# Designing a nanobody against BolA

The target is the DNA-binding transcriptional regulator BolA, from Pseudomonadota.

Target sequence: MSLQQQIENKINGAFDVTFMQMENESHMHSGPAQESHFKLTLVSPAFEGMNKVKRHQAVYKALAEEMPLFHALALHTYSPSEWEEKPTVAASPLCQGGSKA

Starting nanobody, numbered sequentially along its chain: QVQLVESGGGLVQAGGSLRLSCAASGATFGLIMMTWFRQAPGKEREFVAAVVWGDGSTTYLPSVKGRFTISRDNAKNTVYLQMSSLKPEDTAVYYCGGFEGIDPDGTEIRFYWGQGTQVTVSS

Predicted complex (target, then binder):
């Protein structure tokens, strides 16, 4: 089972997921290793009324076992209300050249 | 840059106890979570325990729950692993892990490992 699949399974087990997208951004870094840098977009009703710090702590707690298996994680968390106000996810990899000198 | 220094490992008989410590320094925004992992020879690194720095909540590997306790001292940026009722299968190098946010909200994190401390449980 891939690390991405393990993370997805843990998130689905911990949250009521309205939308989830994982992006592997490891190729955008000059460091070693596949599956070292990820971007997670997560939409859940559990985030309604919850500030960003609490949302992120909840995600990290759910992924405590998997966190050391990758180097970095970027979180984009939304409530369904927030998500409805953003009809298009701005998850563009416009910085693909950022890891090159 | 976060540095992690483990201590407290050693040789102990089955049924015995040890207390591991891990001191963290150099965090700019502070720690989000600290963990213990272990690795036995020829095996993959295995999660043991974690404590969330903000609310102090904990998570444990099921096989150690009830025998191991993770705790923290926020003033010293130190985490402890109290190990009791040790078994030969607990023999491993124990690694402390630290998660530092690079921003105040914890939107992006970096993970750091300590050097490891050997725990050997003789039968």
């Amino acid at each position: 089972m891939s690390l991405q699949q393990q993370i997805e399974n843990k998130i689905n087990g911990a949250f009521d997921v309205t939308f989830m997208q994982m992006e592997n951004e490891s190729h955008m870094h000059s460091g070693p290793a596949q599956e070292s840098h990820f971007k997670l977009t997560l939409v859940s009703p559990a985030f309604e009324g919850m500030n960003k710090v609490k949302r992120h702590q909840a995600v990290y707690k759910a992924l405590a076992e998997e966190m050391p298996l990758f180097h970095a994680l970027a979180l984009h968390t939304y409530s369904p209300s927030e998500w409805e106000e953003k009809p298009t996810v701005a998850a563009s990899p416009l910085c693909q050249g950022g890891s090159k000198a | 840059q976060v540095q992690l220094v483990e201590s407290g490992g050693g040789l102990v008989q089955a049924g015995g106890s040890l207390r591991l410590s891990c001191a963290a320094s150099g965090a700019t925004f502070g720690l989000i979570m600290m963990t213990w992992f272990r690795q036995a020879p020829g095996k993959e690194r295995e999660f043991v325990a974690a404590v969330v720095w903000g609310d102090g909540s904990t998570t444990y590997l099921p096989s150690v729950k009830g025998r191991f306790t993770i705790s923290r001292d926020n003033a010293k940026n130190t985490v402890y692993l109290q190990m009791s009722s040790l078994k030969p299968e607990d023999t491993a190098v124990y690694y402390c892990g630290g998660f530092e946010g690079i921003d105040p909200d914890g939107t992006e994190i970096r993970f750091y490992w300590g050097q490891g401390t050997q725990v050997t449980v003789s039968s």

All structures here are computer models, and the binding effects are predicted from them, not measured.

## 1. D55N, S57D, E108V, I109F

Is this variant predicted to bind better than the starting design?

Prediction: Yes, better. In CDR2, N55 gains a hydrogen bond to target Q57, and D57 turns a hydrogen bond with target K61 into a salt bridge. In CDR3, V108 rests against target A74, while F109 keeps isoleucine's contacts with target Y60 and M67 and adds F70 and L73. Charge pairing and broader hydrophobic contact may both help. This design becomes the incumbent.

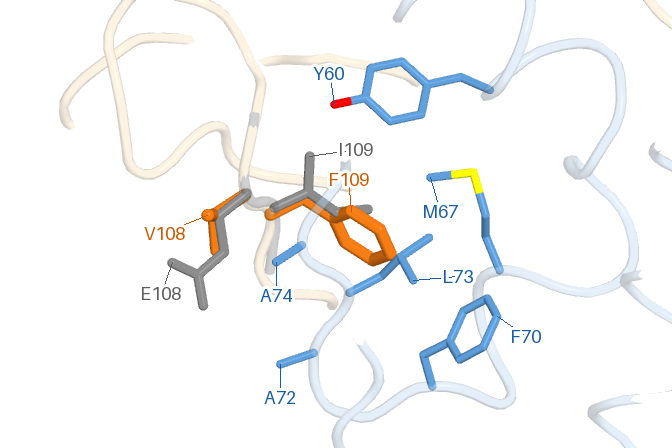
I109F and E108V beside target Y60, M67, F70, L73 and A74, with old side chains gray, new ones orange and target residues blue. Throughout, dashed lines are the polar contacts of just the one model drawn; some don't hold up in repeat predictions, and the text doesn't count them.

## 2. N55D, F99L, T107D

On a budget that covers only improved binders, does this design qualify?

Prediction: It doesn't; computed binding goes down. Reverting position 55 gives up the hydrogen bond to target Q57. In CDR3, L99 trades target P68 for Y60, and D107 forms a salt bridge with target K52. That new charge pair does not rescue the set, so the incumbent stays.

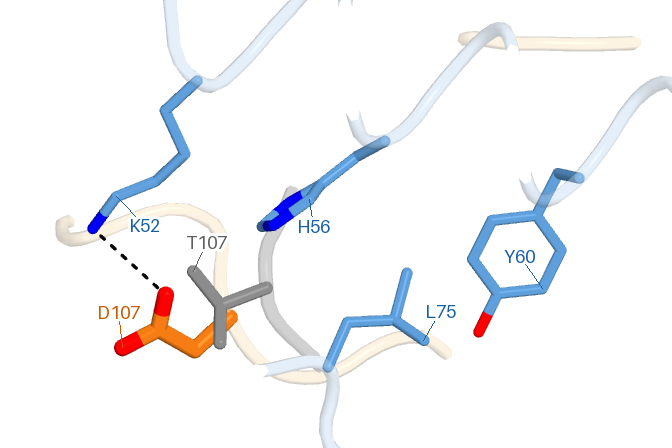
T107D with target K52, H56, Y60 and L75.

## 3. E100R, D105R

Is the effect of these CDR3 changes enhancing, neutral or detrimental?

Prediction: Enhancing. Position 100 has no lasting contact with the target before or after. R105 gives up aspartate's salt bridge to target K52 and its backbone hydrogen bond to target H56, which it now only grazes. The contacts don't explain the gain, but both changes carry forward.

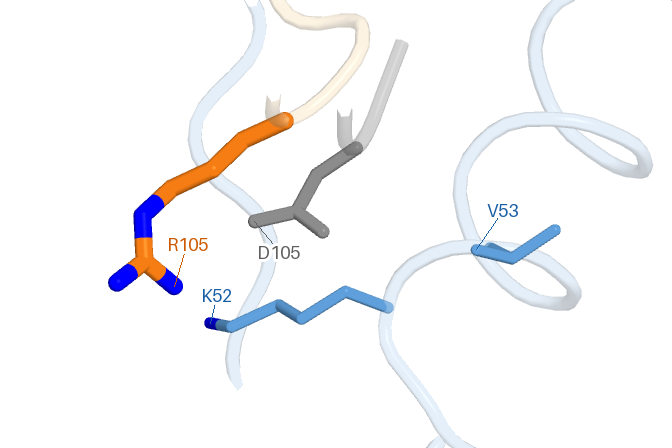
D105R beside target K52 and V53.

## 4. I32T, A50G, T58F, T107D

Should I worry that these changes might wreck binding?

Prediction: Yes, binding is expected to worsen sharply. T32 in CDR1 still meets target Y60, and positions 50 and 58 in CDR2 contribute little contact either way. D107, however, loses threonine's backbone hydrogen bonds with the target strand at A74 and L75, and binder F109 leaves target M67 and F70. A loosened CDR3 is a plausible cause.

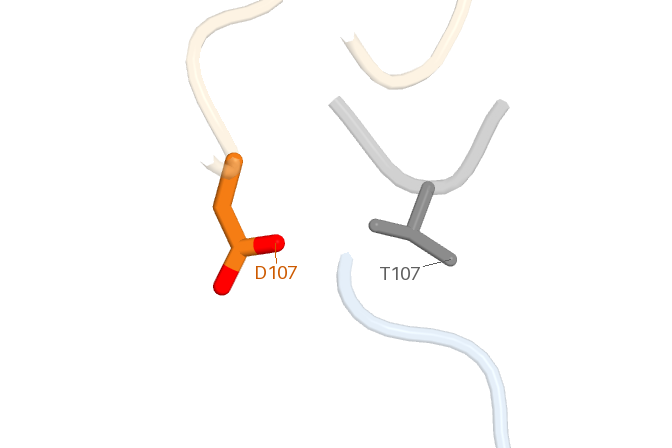
T107D, with the old binder laid onto the new pose and no target residue close enough to draw.

## 5. A50W, D57Y, T58H, F111I

Do these changes push affinity up or down?

Prediction: Far down. The model finds no reliable way to seat this variant. The changes remove D57's salt bridge to target K61 and the CDR3 ring at 111 that covers target M67 and P68. Tryptophan may also be too bulky where A50 sits near target A64, though no single cause can be identified.

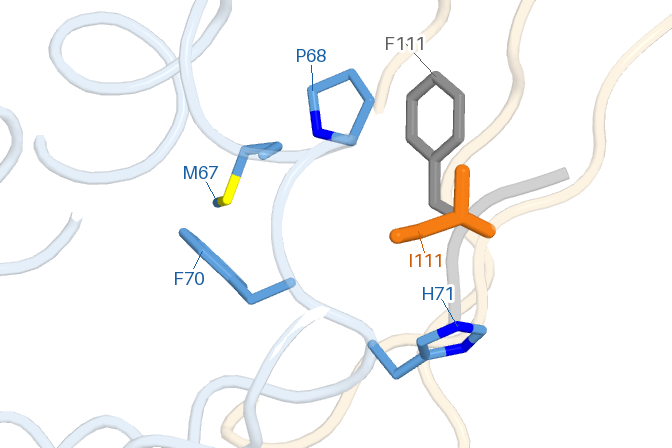
F111I near target M67 and P68, with the variant laid onto the incumbent's pose.

## 6. G54R, D57Y

Is this CDR2 variant predicted to be the better binder?

Prediction: No, far worse. Again there is no dependable bound structure. G54 lies near target Q57, and D57 pairs with target K61. Removing an acid and adding an arginine may make the loop a poor electrostatic partner for that lysine.

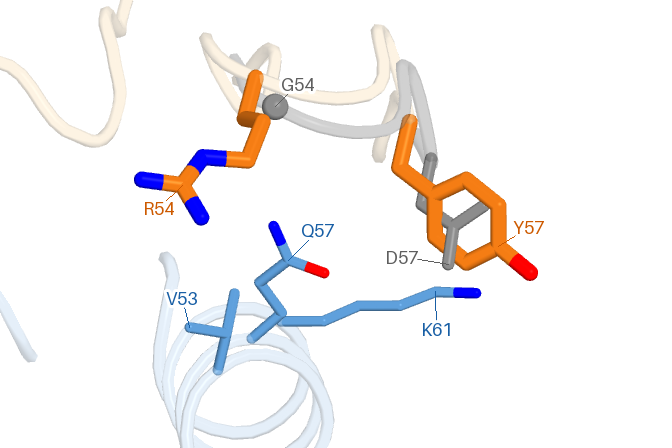
D57Y and G54R near target V53, Q57 and K61.

## 7. T58Y, T59D

Does this pair earn a place in a budget reserved for improvements?

Prediction: It doesn't; modelled binding falls steeply. Both CDR2 positions only brush target K61 before and after, and D59 forms no salt bridge with it. These faint contacts don't explain the drop. Threonine suits β-strands, so the cost may lie in the nanobody's own structure.

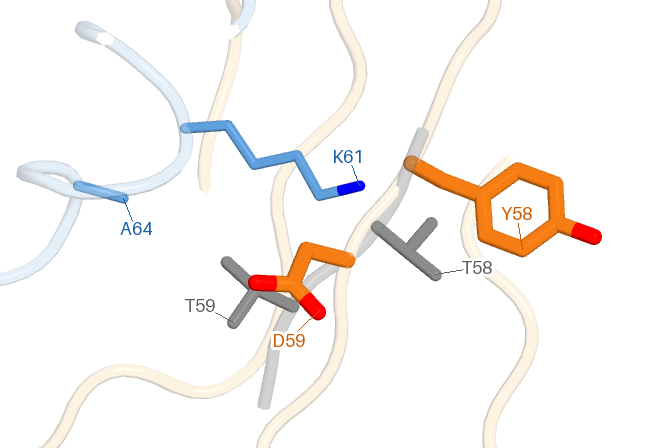
T59D and T58Y near target K61 and A64.

## 8. I32Y, R105M, G106F, F109W

How should this set be classified: enhancing, neutral or detrimental?

Prediction: Detrimental. Y32 hydrogen-bonds to the backbone of target Q57, M105 lies against target K52, and W109 spreads onto target Y60 and H71. But position 106 loses its backbone hydrogen bond to target H56, while binder M33 and V52 lose contact with target Y60 and Q57, respectively. The added bulk may displace existing contacts.

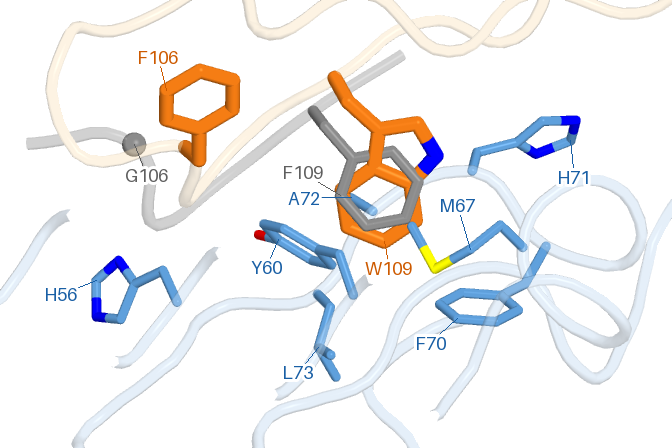
F109W and G106F with target H56, Y60, M67, F70 and L73.

## 9. V52N, T59W, R110E, F111M

Is there reason to fear for binding here?

Prediction: Yes, it is computed to be far weaker, with no trustworthy placement on the target. In the incumbent, CDR2's V52 rests on target Q57 and K61, R110 hydrogen-bonds to the backbone of target H71, and F111 covers target M67 and P68. Changing all three, while enlarging the peripheral T59, probably disturbs too many supports.

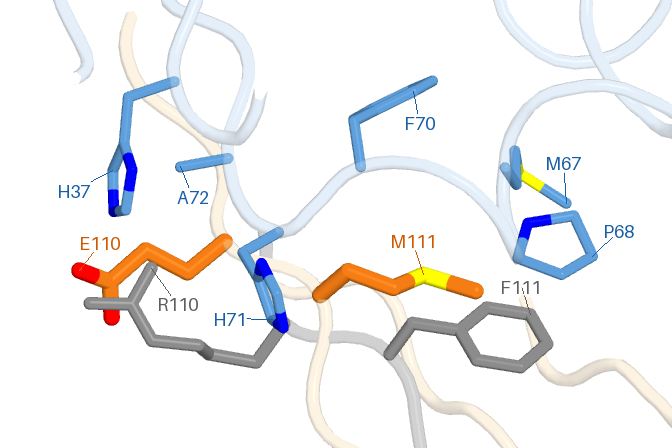
F111M and R110E near target M67, P68 and H71.

## 10. G106R, T107F, V108W

Which way do these CDR3 changes move affinity?

Prediction: Neither direction, it seems. R106 loses glycine's backbone hydrogen bonds to target H56 and Y60, and W108 makes only glancing contacts. F107 shifts its backbone pairing from target A74 and L75 to L73, and binder F109 gains a pairing with target H71. The loop appears to slide along the strand for no net benefit, and the incumbent stays.

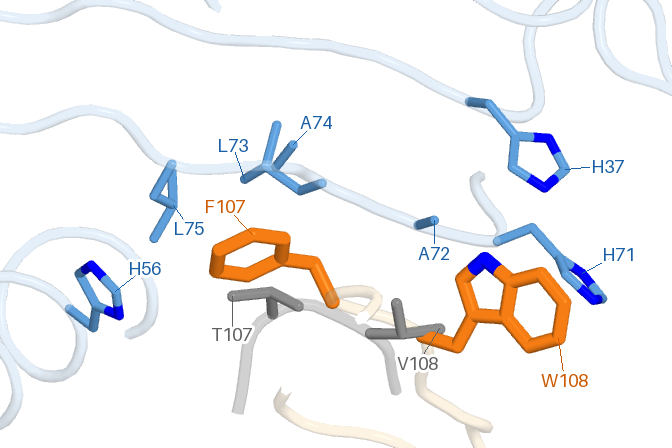
T107F and V108W near target H71, A72, L73 and A74, with the old binder laid onto the new pose.

## 11. D57Q, F99W, F109I, F111L

Is this design predicted to outdo the incumbent?

Prediction: No, it is far worse and has no convincing bound arrangement. Q57 in the binder lacks the charge to pair with target K61. All three replaced phenylalanines touch target M67 in the incumbent, so enlarging one and removing the other rings may spoil the fit around that hydrophobic patch.

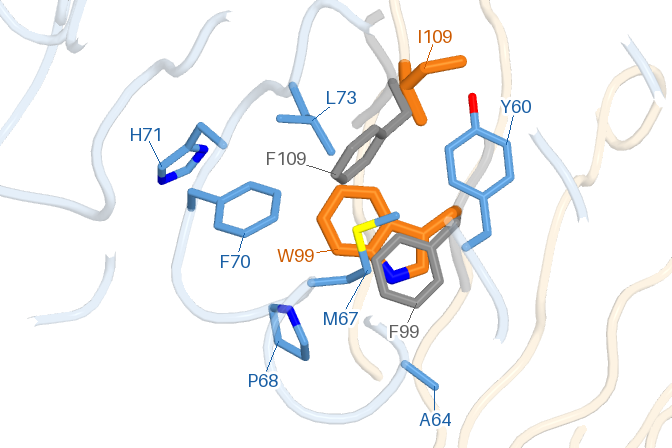
F109I and F99W near target Y60, M67, F70 and L73, with the variant laid onto the incumbent's pose.

## 12. D57G, F99Y, G106A, F109W

If only gains get funded, does this variant make the cut?

Prediction: It doesn't; expected binding declines. Y99 adds target P68, and W109 adds target Y60 and a backbone pairing with H71. Meanwhile G57 abandons target K61, and A106 loses the backbone hydrogen bond to target H56. Those losses may outweigh the extra aromatic contact.

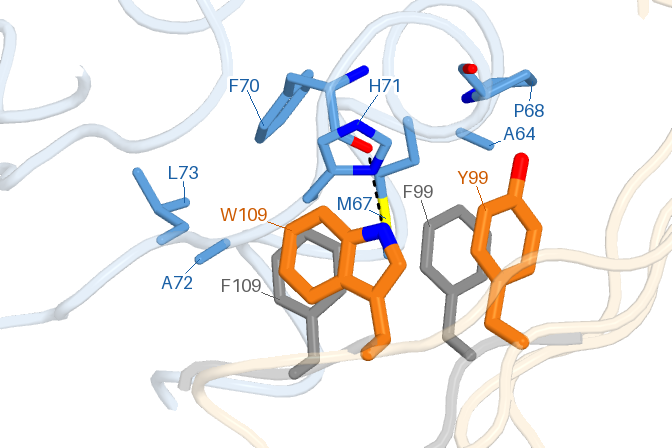
F109W and F99Y with target M67, P68, F70 and H71.

## 13. T107V, F109W

Enhancing, neutral or detrimental: where does this pair fall?

Prediction: Neutral. V107 nestles against target H56, Y60 and L75 and moves its backbone pairing to L73. W109 hydrogen-bonds to the backbone of target M67, while binder D57 loses its salt bridge to target K61. Gains and losses may cancel, and neither change is kept.

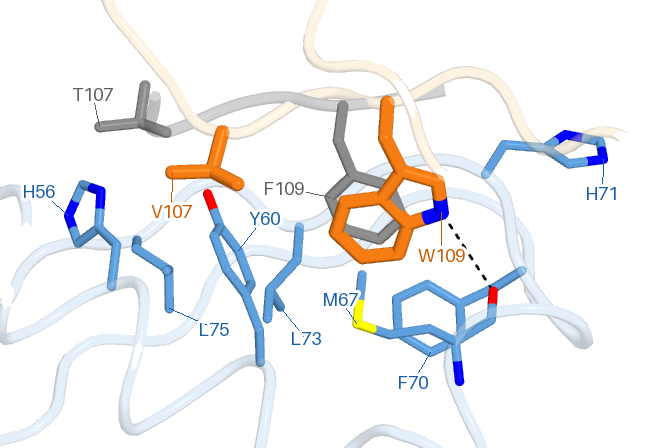
F109W and T107V with target H56, Y60, M67, L73 and L75.

## 14. I32V, F99L, T107N

Should I be nervous about what this set does to binding?

Prediction: No, it should enhance it. V32 stays on target Y60, and L99 touches both Y60 and M67. N107 keeps the backbone pairing with target L75 and hydrogen-bonds to K52. Binder F109 moves away from target M67 and F70 to lie against H56, Y60 and L75.

F99L also appears in design 2, alongside D107. A neutral amide may suit this strand edge better than an acid, although other changes blur the comparison. This is the new incumbent.

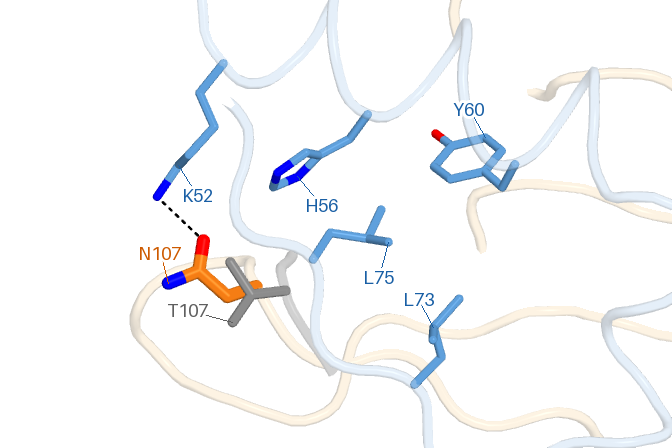
T107N with target K52, H56, L73 and L75.

## 15. T59I, G106R, F109H, F111Y

Would you expect affinity to rise or fall?

Prediction: It falls a long way. I59 gains contact with target K61, and Y111 stays on target M67 and P68. But R106 loses the backbone hydrogen bond to target H56. H109 hydrogen-bonds to target Y60 yet gives up H56, L75 and the backbone pairing with L73. The smaller, more polar ring probably fills this site poorly.

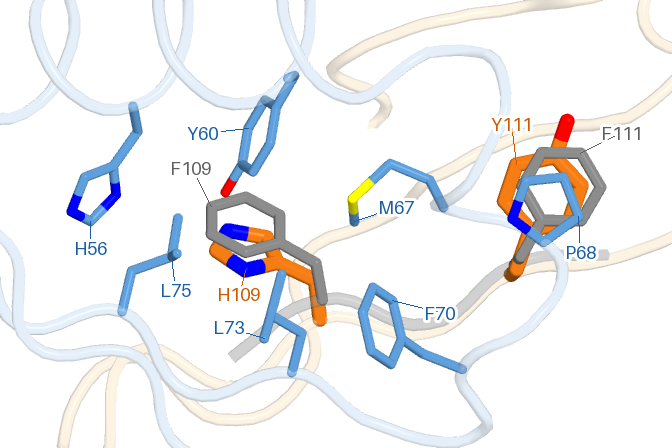
F109H and F111Y with target H56, Y60, M67, P68 and L75.

## 16. G30S, G54S, R105D, F109Y

Is this variant predicted to bind more strongly than the incumbent?

Prediction: Yes, more strongly. Y109 preserves phenylalanine's contacts and adds a hydrogen bond to target H56, while S54 adds one to target Q57. D105 keeps the backbone bond to target K52, and S30 in CDR1 makes no lasting contact. The new hydroxyl bonds plausibly help, though neither is tested alone. All four changes carry forward.

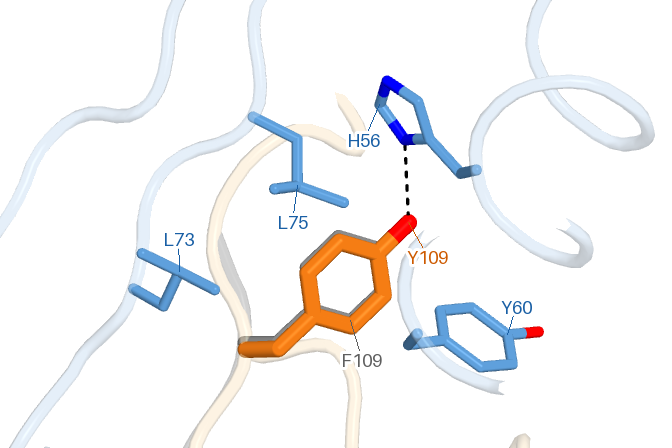
F109Y with target H56, Y60, L73 and L75.

## 17. V32L, T58Y, N107H, Y109N

With money only for stronger binders, is this one worth making?

Prediction: It isn't; computed binding drops sharply. L32 still touches target Y60, and Y58 only skims K61. H107 gains hydrogen bonds along target L75 and H76 but loses K52. N109 makes polar contacts with target Y60 and L73, yet no longer covers H56 and L75. Losing the ring is a likely cost, though T58Y also features in design 7's steep decline.

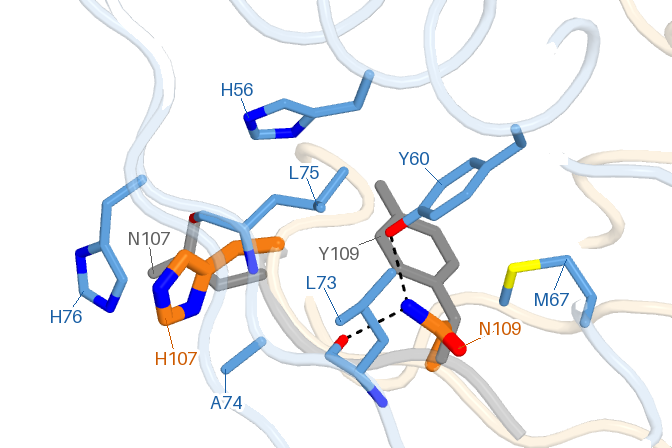
N107H and Y109N with target H56, Y60, L73, L75 and H76.

## What BolA wants from a binder

Design 16 is the best overall, with a confidently modelled interface and far better predicted binding than the start. It builds on designs 1, 3 and 14.

Final sequence: QVQLVESGGGLVQAGGSLRLSCAASGATFSLVMMTWFRQAPGKEREFVAAVVWSNGDTTYLPSVKGRFTISRDNAKNTVYLQMSSLKPEDTAVYYCGGLRGIDPDGNVYRFYWGQGTQVTVSS

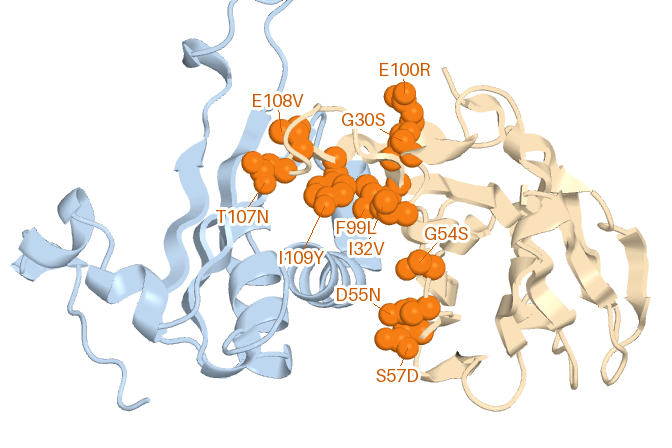
The final complex, with the target pale blue, the binder pale orange and side chains that differ from the start as orange spheres.

The predictions favor hydrophobic cover for the target's helical face: binder V32, M33, V52 and L99 around Y60, F111 on M67 and P68, and framework F37, F47 and W113 across A64, E65 and P68.

In CDR3, they favor backbone pairing with target L73 and L75, a flexible glycine at 106, an amide at 107 for target K52 and valine at 108 against target A74. Position 109 does best with phenylalanine or tyrosine, the latter also hydrogen-bonding to target H56. In CDR2, they favor small polar side chains at 54 and 55 for target Q57, and aspartate at 57 beside target K61. Position 105 shows no clear charge preference.

Designs fare worse in the predictions when they replace D57 or F111, put an aromatic residue at 58 or an acid at 107, or shrink the side chain at 109. Tryptophan at 109 adds contacts but appears in no improved design. Because changes always come in groups, these preferences remain inferences.